# Binding a loop-rich patch on an RHS repeat protein

How can a helical binder grip a surface made mostly of loops? The site here mixes greasy side chains, including a tryptophan, with charged arginines and polar backbone. Covering the greasy parts releases water, but any polar group buried along the way needs a new hydrogen-bonding partner.

The target is an RHS repeat-associated core domain-containing protein from Actinomycetota, possibly just one domain of it. All structures and binding effects here are predicted by computation, not measured in a laboratory.

Target sequence: MDDLYTRSGRLLQRSGYDLHSRSGRYLGRLQGGKVFDPDGRYCGTLVGDRIVYRTVDSAARGTVTTAPPCPPGTGPNRNGCALWGIEPPFGD

Starting binder, 89 residues: SKKKLNKFIKKFEKKVKKLKLSKKARKIADELFEPLKFVAKNGTGIENLLYNVDEAVSAVRRISKSKAAKKLIKLLKKSVKEFIKLVNQ

Predicted structure:
């Protein structure tokens, strides 16, 4: 499956380069190993199947993006992990 | 034990606090403490720790060549190796 998870194990639904929350809200886009919100602001760095926030990467900018909401995800969350970084600031 | 590991992390944090680091370098170090705390709490994820150090060290090298940054790099490598030894006891 192509799903991703935050550092703490919260499900992120991936469709190609677009990421949606568990509830199906559009979060942003993967570009060059980083996630950018719809306004192109850095949200996190992809490491394996996890998204972690690293302040050293936070000056990066992506493009403006949009996508419609998607259906809610049904897969479980996972356990957290010990990767360098902090939890991404994905809102509700 | 969790008590020993948490004492070690606090000691390491204090050593980092004494360094005269840039804001960016201090953030790199602060964000490395999170995986140590995770391992201390949960007993899992130890396999990530050396690799986390390598990534964090590379990040410090990219942002600063100062004496404080070089001291930080040495401290990160040494302290994480010592932490791993404590976890493995």
């Amino acid at each position: 499956m192509d799903d991703l998870y935050t550092r703490s194990g919260r499900l992120l639904q991936r469709s190609g380069y677009d990421l949606h929350s568990r509830s199906g809200r559009y979060l942003g886009r993967l570009q060059g190993g980083k996630v950018f919100d719809p306004d192109g602001r850095y949200c996190g760095t992809l490491v394996g199947d996890r998204i972690v926030y690293r302040t050293v990467d936070s000056a990066a900018r992506g493009t403006v993006t949009t996508a419609p909401p998607c259906p809610p995800g049904t897969g479980p969350n996972r356990n957290g992990c010990a990767l360098w970084g902090i939890e991404p600031p994905f809102g509700d | 034990s969790k008590k020993k590991l948490n004492k070690f992390i606090k000691k390491f944090e204090k050593k980092v606090k004494k360094l005269k680091l840039s804001k960016k370098a201090r953030k790199i170090a602060d964000e490395l403490f999170e995986p140590l705390k995770f391992v201390a709490k949960n007993g899992t994820g130890i396999e990530n720790l050396l690799y986390n150090v390598d990534e964090a060290v590379s990040a410090v090298r990219r942002i600063s060549k100062s004496k404080a940054a070089k001291k930080l790099i040495k401290l990160l490598k040494k302290s994480v190796k010592e932490f791993i030894k404590l976890v493995n006891q």

The binder's second and third helices face the target's short T55–D57 helix and loops carrying R7, R54 and G80–I86. Each mutant is built on and compared with the current lead, initially the starting binder. Mutations always refer to the binder.

## E31W+A56K

Does E31W+A56K strengthen or weaken the complex? It is predicted to weaken it greatly.

In the current lead, binder E31 hydrogen-bonds to the side chain and backbone of target T55, while binder A56 rests against target W84. The mutant has no reliable pose. Losing those bonds or crowding the tryptophan with lysine could each be responsible.

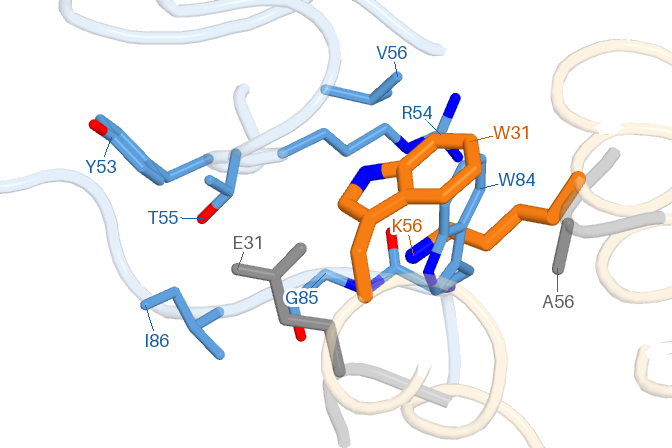
E31W+A56K laid onto the earlier pose near target T55 and W84, with old side chains gray, new ones orange and target residues blue. Each close-up shows one of several predicted models, with close polar atoms joined by dashes; the text follows the consensus of the predictions, so the two can differ.

## V39I

Does the V39I mutant bind more tightly than the current lead? No, just about as tightly in the prediction.

The extra carbon turns a glancing touch on target A82 into real packing, but binder N48 loses its own contact with A82. The two changes may cancel, and valine stays.

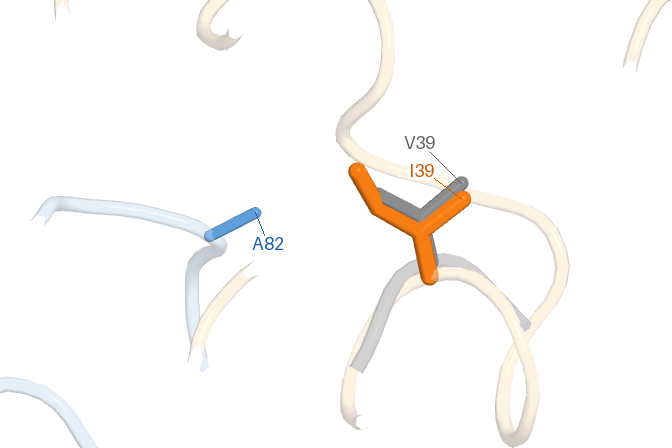
V39I beside target A82.

## E34R+E55R

Is E34R+E55R a weaker or stronger partner for the target? Much weaker, the modelling suggests.

Binder position 34 still touches target I86 but loses a backbone hydrogen bond with target R7. Binder position 55 stays against target W84 but loses its salt bridge to target R54. Both mutations put positive charge near an arginine, so repulsion is plausible at either.

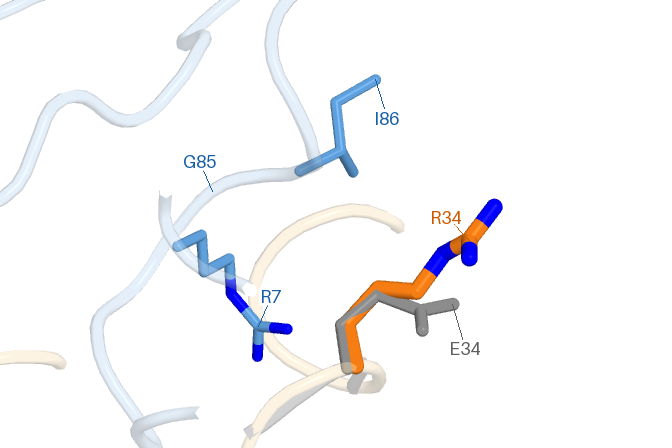
E34R with target R7, G85 and I86.

## P35L+N48M

Would you expect P35L+N48M to improve, impair or maintain binding? It likely impairs it severely, by prediction.

Leucine covers the same target residues as proline, A82, L83 and W84, while methionine barely reaches the A82 that asparagine contacted. Binder I28 and E31 lose backbone hydrogen bonds to target W84 and G85 respectively, although E31 gains a bond to W84. Leucine may be nudging the loop, but methionine could share the blame.

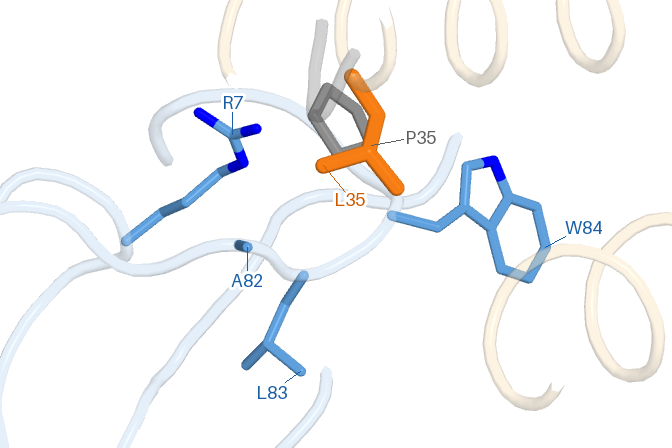
P35L with target A82, L83 and W84.

## P35I

Does P35I strengthen or weaken the complex? The prediction is that it weakens it sharply.

With this mutation alone, no dependable pose remains. Compact proline sits in the second helix directly against target A82–W84, and the space is probably too tight for a larger, branched side chain.

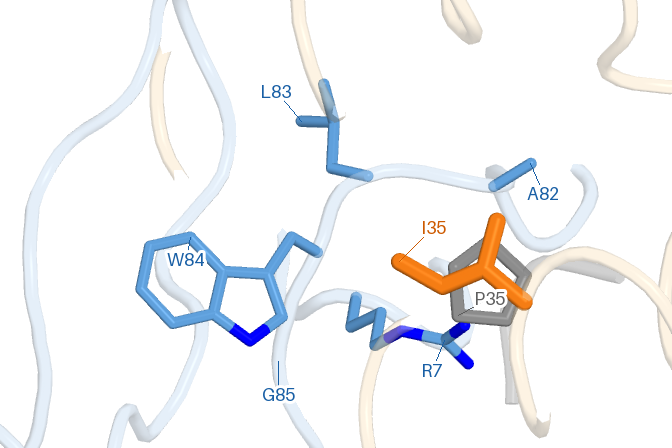
P35I near target A82 through G85.

## F38A

Does F38A bind the target more tightly than the current lead? No, it is computed to bind far less tightly.

The binder's phenylalanine lies across target G80, C81 and A82, whereas alanine only grazes target R7. Binder N48 also loses contact with A82. A flat ring seems well suited to covering these small loop residues.

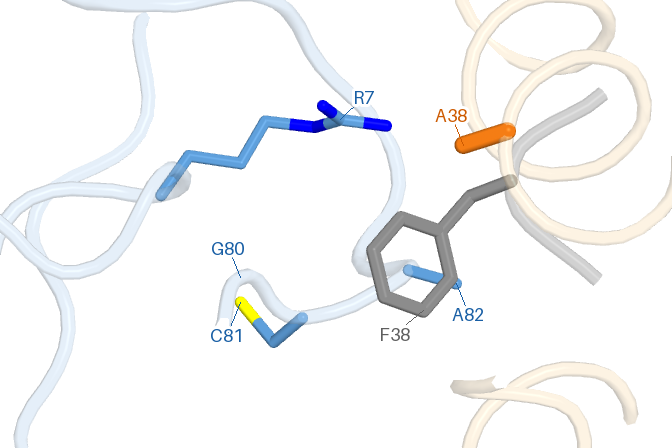
F38A with target R7, G80, C81 and A82.

## P35K+F38V

Is P35K+F38V a weaker or stronger partner? Far weaker, it appears from the prediction.

No trustworthy pose emerges. A long, charged lysine replaces the proline against target A82–W84, and valine replaces the ring over target G80–A82. Either could be damaging, given the single mutations at these positions.

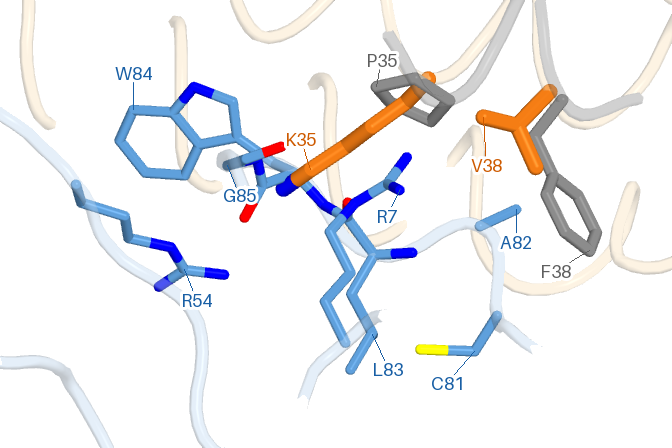
P35K+F38V laid onto the earlier pose, beside target C81 through G85.

## E31Q

Is E31Q likely to improve, impair or maintain binding? It is predicted to roughly maintain it.

Glutamine keeps glutamate's hydrogen bonds to target T55 and the backbone bond to target G85. Packing on T55 and binder E34's bond to target R7 drop away at no clear cost. Reach and hydrogen bonding seem to matter more here than charge. The current lead keeps E31.

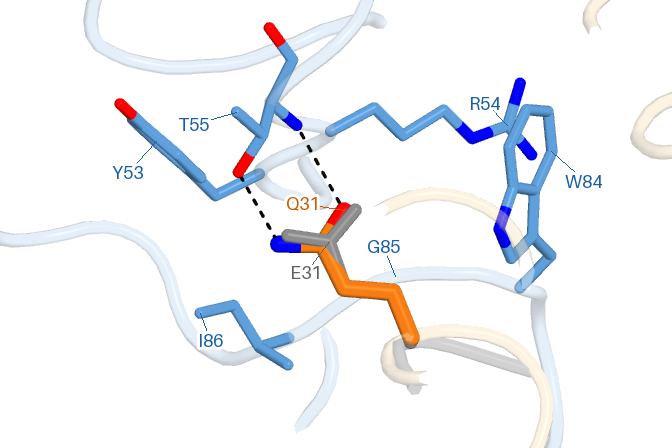
E31Q with target T55, W84 and G85.

## D30E+P35S

Does D30E+P35S strengthen or weaken the complex? It strengthens the modelled complex and becomes the current lead.

Where proline only packed, serine hydrogen-bonds to the backbone of target A82, L83 and W84, though binder E31 gives up its backbone bond to target G85. A small hydroxyl-bearing residue can satisfy loop backbone without crowding it. Binder position 30 has no lasting target contact before or after, making serine the likelier cause, but neither mutation is tested alone.

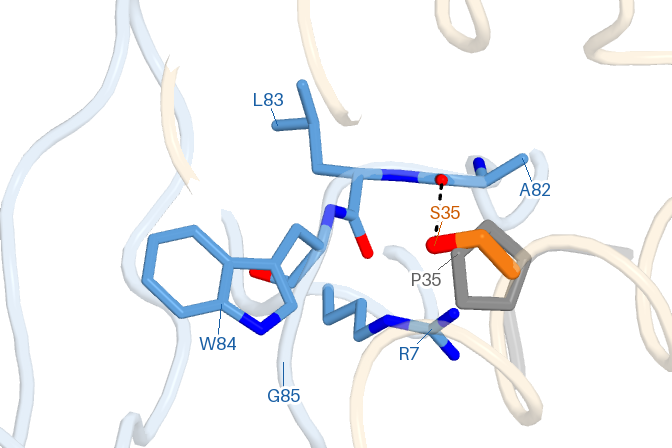
P35S with target A82, L83 and W84.

## Y51Q

Does Y51Q bind more tightly than the current lead? Yes, more tightly by prediction, so it is carried forward.

The tyrosine on the binder's third helix only brushes target V47, and glutamine makes no steady contact. Elsewhere, binder A59 now touches target V56. The helix may settle better without the ring, but the contacts do not establish why.

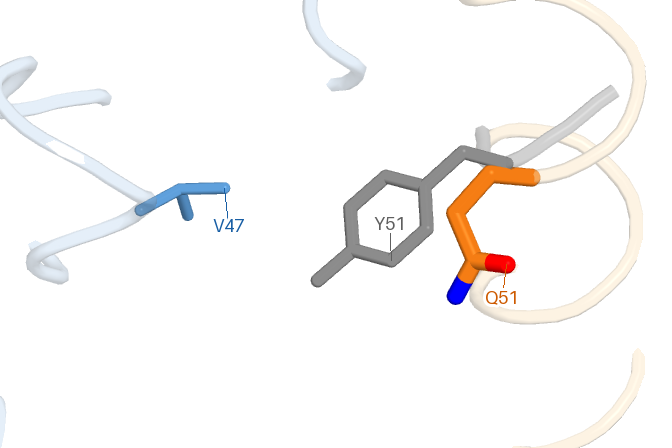
Y51Q near target V47.

## L32N+G43D

Is L32N+G43D a weaker or stronger partner? The prediction makes it much weaker.

Binder L32 packs against target W84, which the smaller, polar asparagine scarcely touches. Binder S35 also loses its bond to the W84 backbone. Reduced hydrophobic cover is a plausible cause, although replacing glycine could strain the binder's loop at position 43, which stays clear of the target.

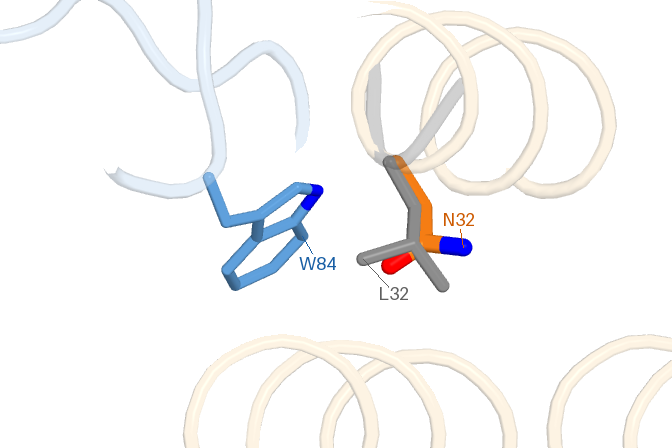
L32N beside target W84.

## E55D+A56L

Would E55D+A56L improve, impair or maintain binding? It is expected to impair it badly.

Aspartate preserves the salt bridge to target R54, and both new residues touch target W84. However, binder L32 loses its packing on W84 and binder I28 its backbone bond to it, despite new contacts from binder E31 and S35. Leucine's bulk may displace the tryptophan, or the shorter acid may pull the interface out of line.

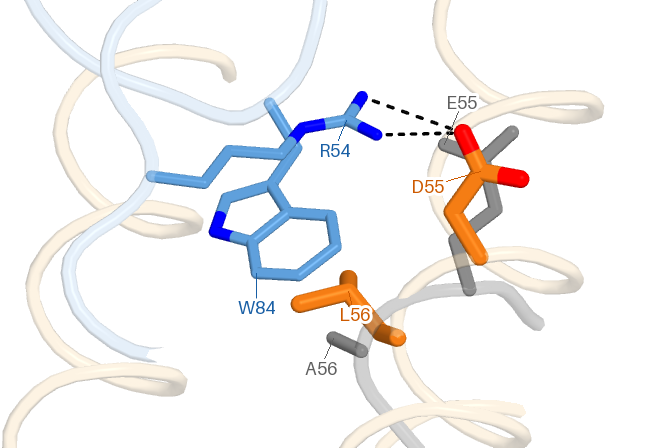
E55D+A56L with target R54 and W84.

## E31D+E34D

Does E31D+E34D strengthen or weaken the complex? It weakens it considerably in the computation.

Both residues keep their charge but lose a carbon. Binder D31 no longer hydrogen-bonds to target T55, and binder D34 only skims target R7 and I86. Binder L32 and S35 lose contacts with target W84, and new ones at target A82 apparently cannot compensate. Reach again looks important, at one position or both.

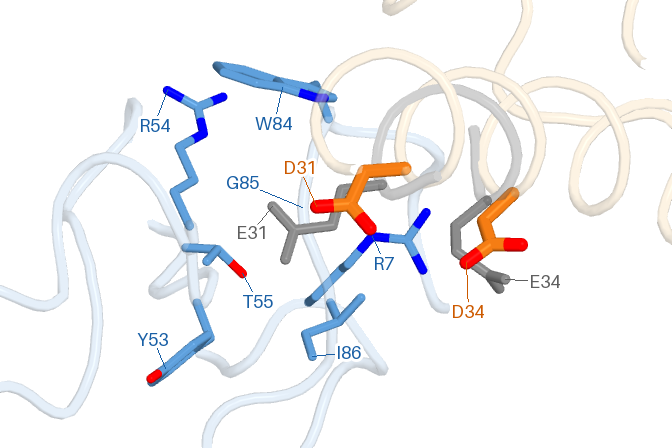
E31D+E34D with target R7, T55, G85 and I86.

## F38W+A59M

Does F38W+A59M bind more tightly than the current lead? No, far less tightly, as predicted.

The new tryptophan still covers target G80–A82, and methionine touches target V56 and W84 as alanine did. Yet binder L32's packing and I28's backbone bond to W84 disappear, while contacts with A82 increase. Extra bulk at either position may shift the binder away from its fit around W84.

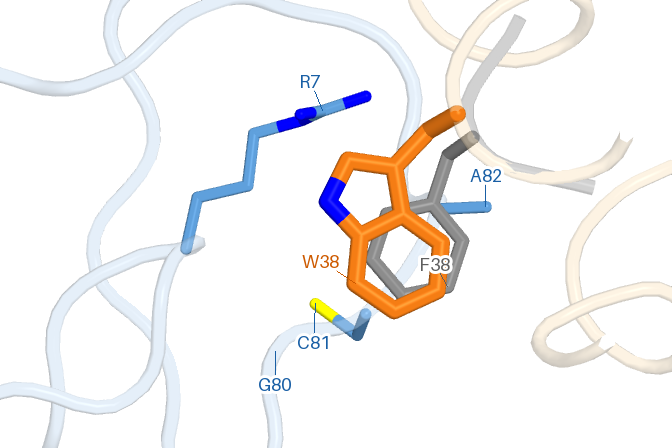
F38W with target G80, C81 and A82.

## E31L+L32M

Is E31L+L32M a weaker or stronger partner? Much weaker, judging by the prediction.

The mutant finds no convincing pose. Leucine's side chain cannot replace glutamate's hydrogen bonds to target T55, which fits the other results at binder position 31. Flexible methionine may also fit target W84 less well than binder L32 did.

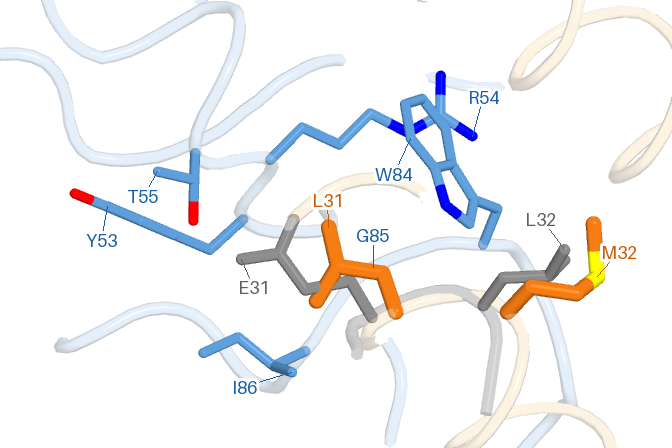
E31L+L32M with target T55, W84 and G85.

## K24I+L50P

Is K24I+L50P likely to improve, impair or maintain binding? It is predicted to improve it, and becomes the current lead.

Binder K24 has no stable target contact, but isoleucine packs against target V56, plausibly extending the hydrophobic interface. Binder position 50 makes no steady contact as leucine or proline. Proline could still alter the third helix, so the credit cannot be divided.

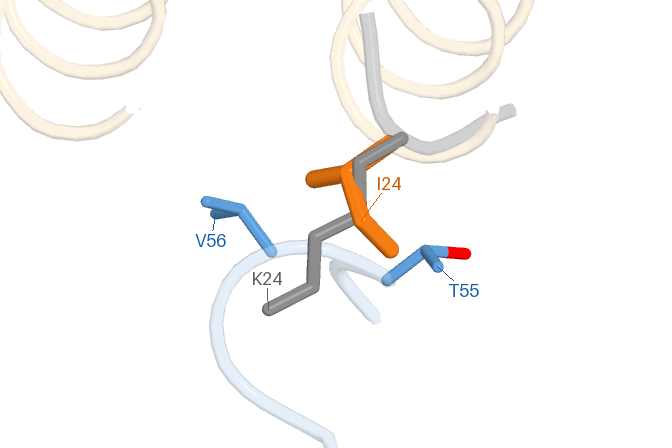
K24I with target T55 and V56.

## I28E+E55G

Does I28E+E55G strengthen or weaken the complex? It is modelled to weaken it greatly.

No credible pose survives. Binder I28 lies against target V56 and W84, a greasy setting for a charged glutamate. Glycine at binder position 55 removes both the salt bridge to target R54 and packing on W84, and may loosen the helix. Either mutation could explain the loss.

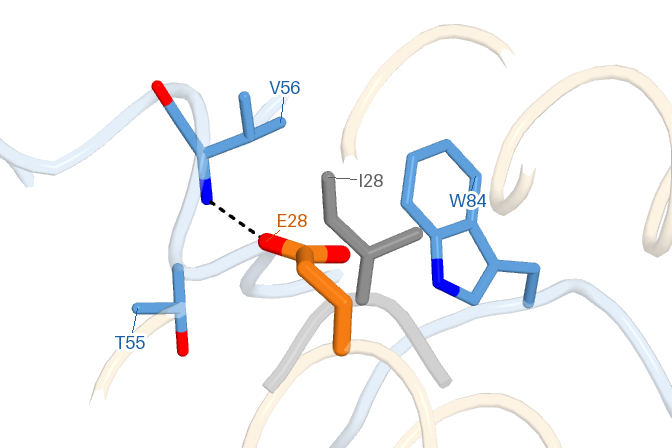
I28E with target T55, V56 and W84.

## I24V+L32I

Does I24V+L32I bind more tightly than the current lead? No, predicted binding is about equal, and neither mutation is kept.

Valine still meets target V56 and isoleucine still meets target W84. Binder I28 and S35 lose hydrogen bonds to W84, while binder E31 gains one and binder N48 bonds to target A82. Similar branched hydrophobic residues seem acceptable at both positions.

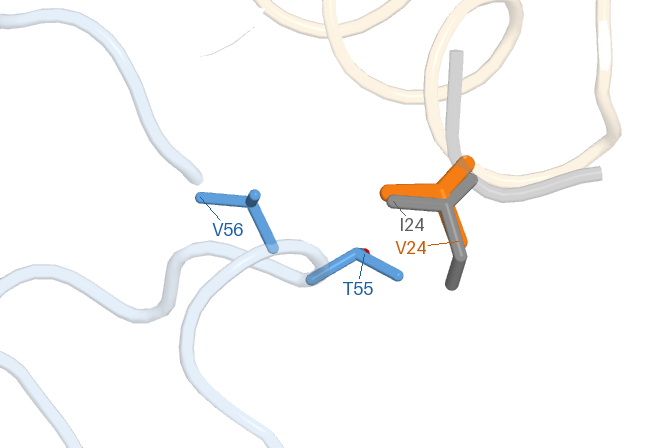
I24V with target T55 and V56.

## The resulting binder

The best design carries K24I+D30E+P35S+L50P+Y51Q. It is predicted to bind far better than the starting binder, with a confidently modelled interface.

Final sequence: SKKKLNKFIKKFEKKVKKLKLSKIARKIAEELFESLKFVAKNGTGIENLPQNVDEAVSAVRRISKSKAAKKLIKLLKKSVKEFIKLVNQ

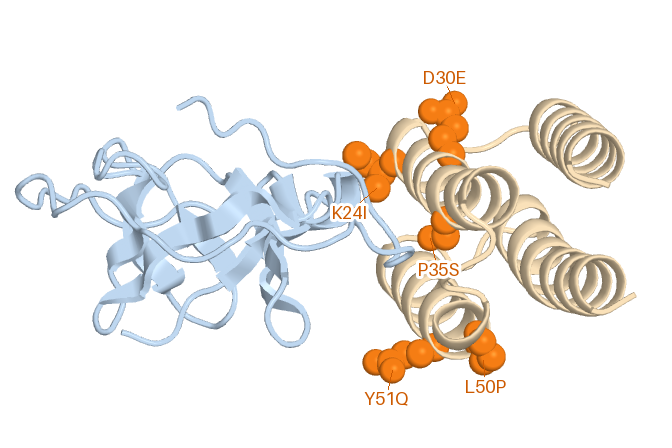
The whole final complex, with the target pale blue, the binder pale orange and side chains that differ from the start as orange spheres.

## What this target wants

The predictions favor a close fit around target W84. Binder I28 and L32 supply branched hydrophobic side chains, with small A56 and A59 alongside. Isoleucine or valine at binder position 24 extends this cover to target V56.

They also favor polar partners for the target's backbone. A small serine at binder position 35 bonds to target A82–W84, as binder N52 does to A82 and W84, though N52 is never varied. Binder position 31 needs the reach of glutamate or glutamine to engage target T55. Binder E55 pairs with target R54, E34 rests on target I86, and the ring of F38 covers target G80–A82.

In the binder, the predictions argue against bulk at position 35 and against shrinking F38. Evidence from paired mutations also cautions against enlarging 38, 56 or 59, shortening the glutamates at 31, 34 or 55, making 31 hydrophobic or 28 and 32 polar, and placing positive charge opposite the target's arginines.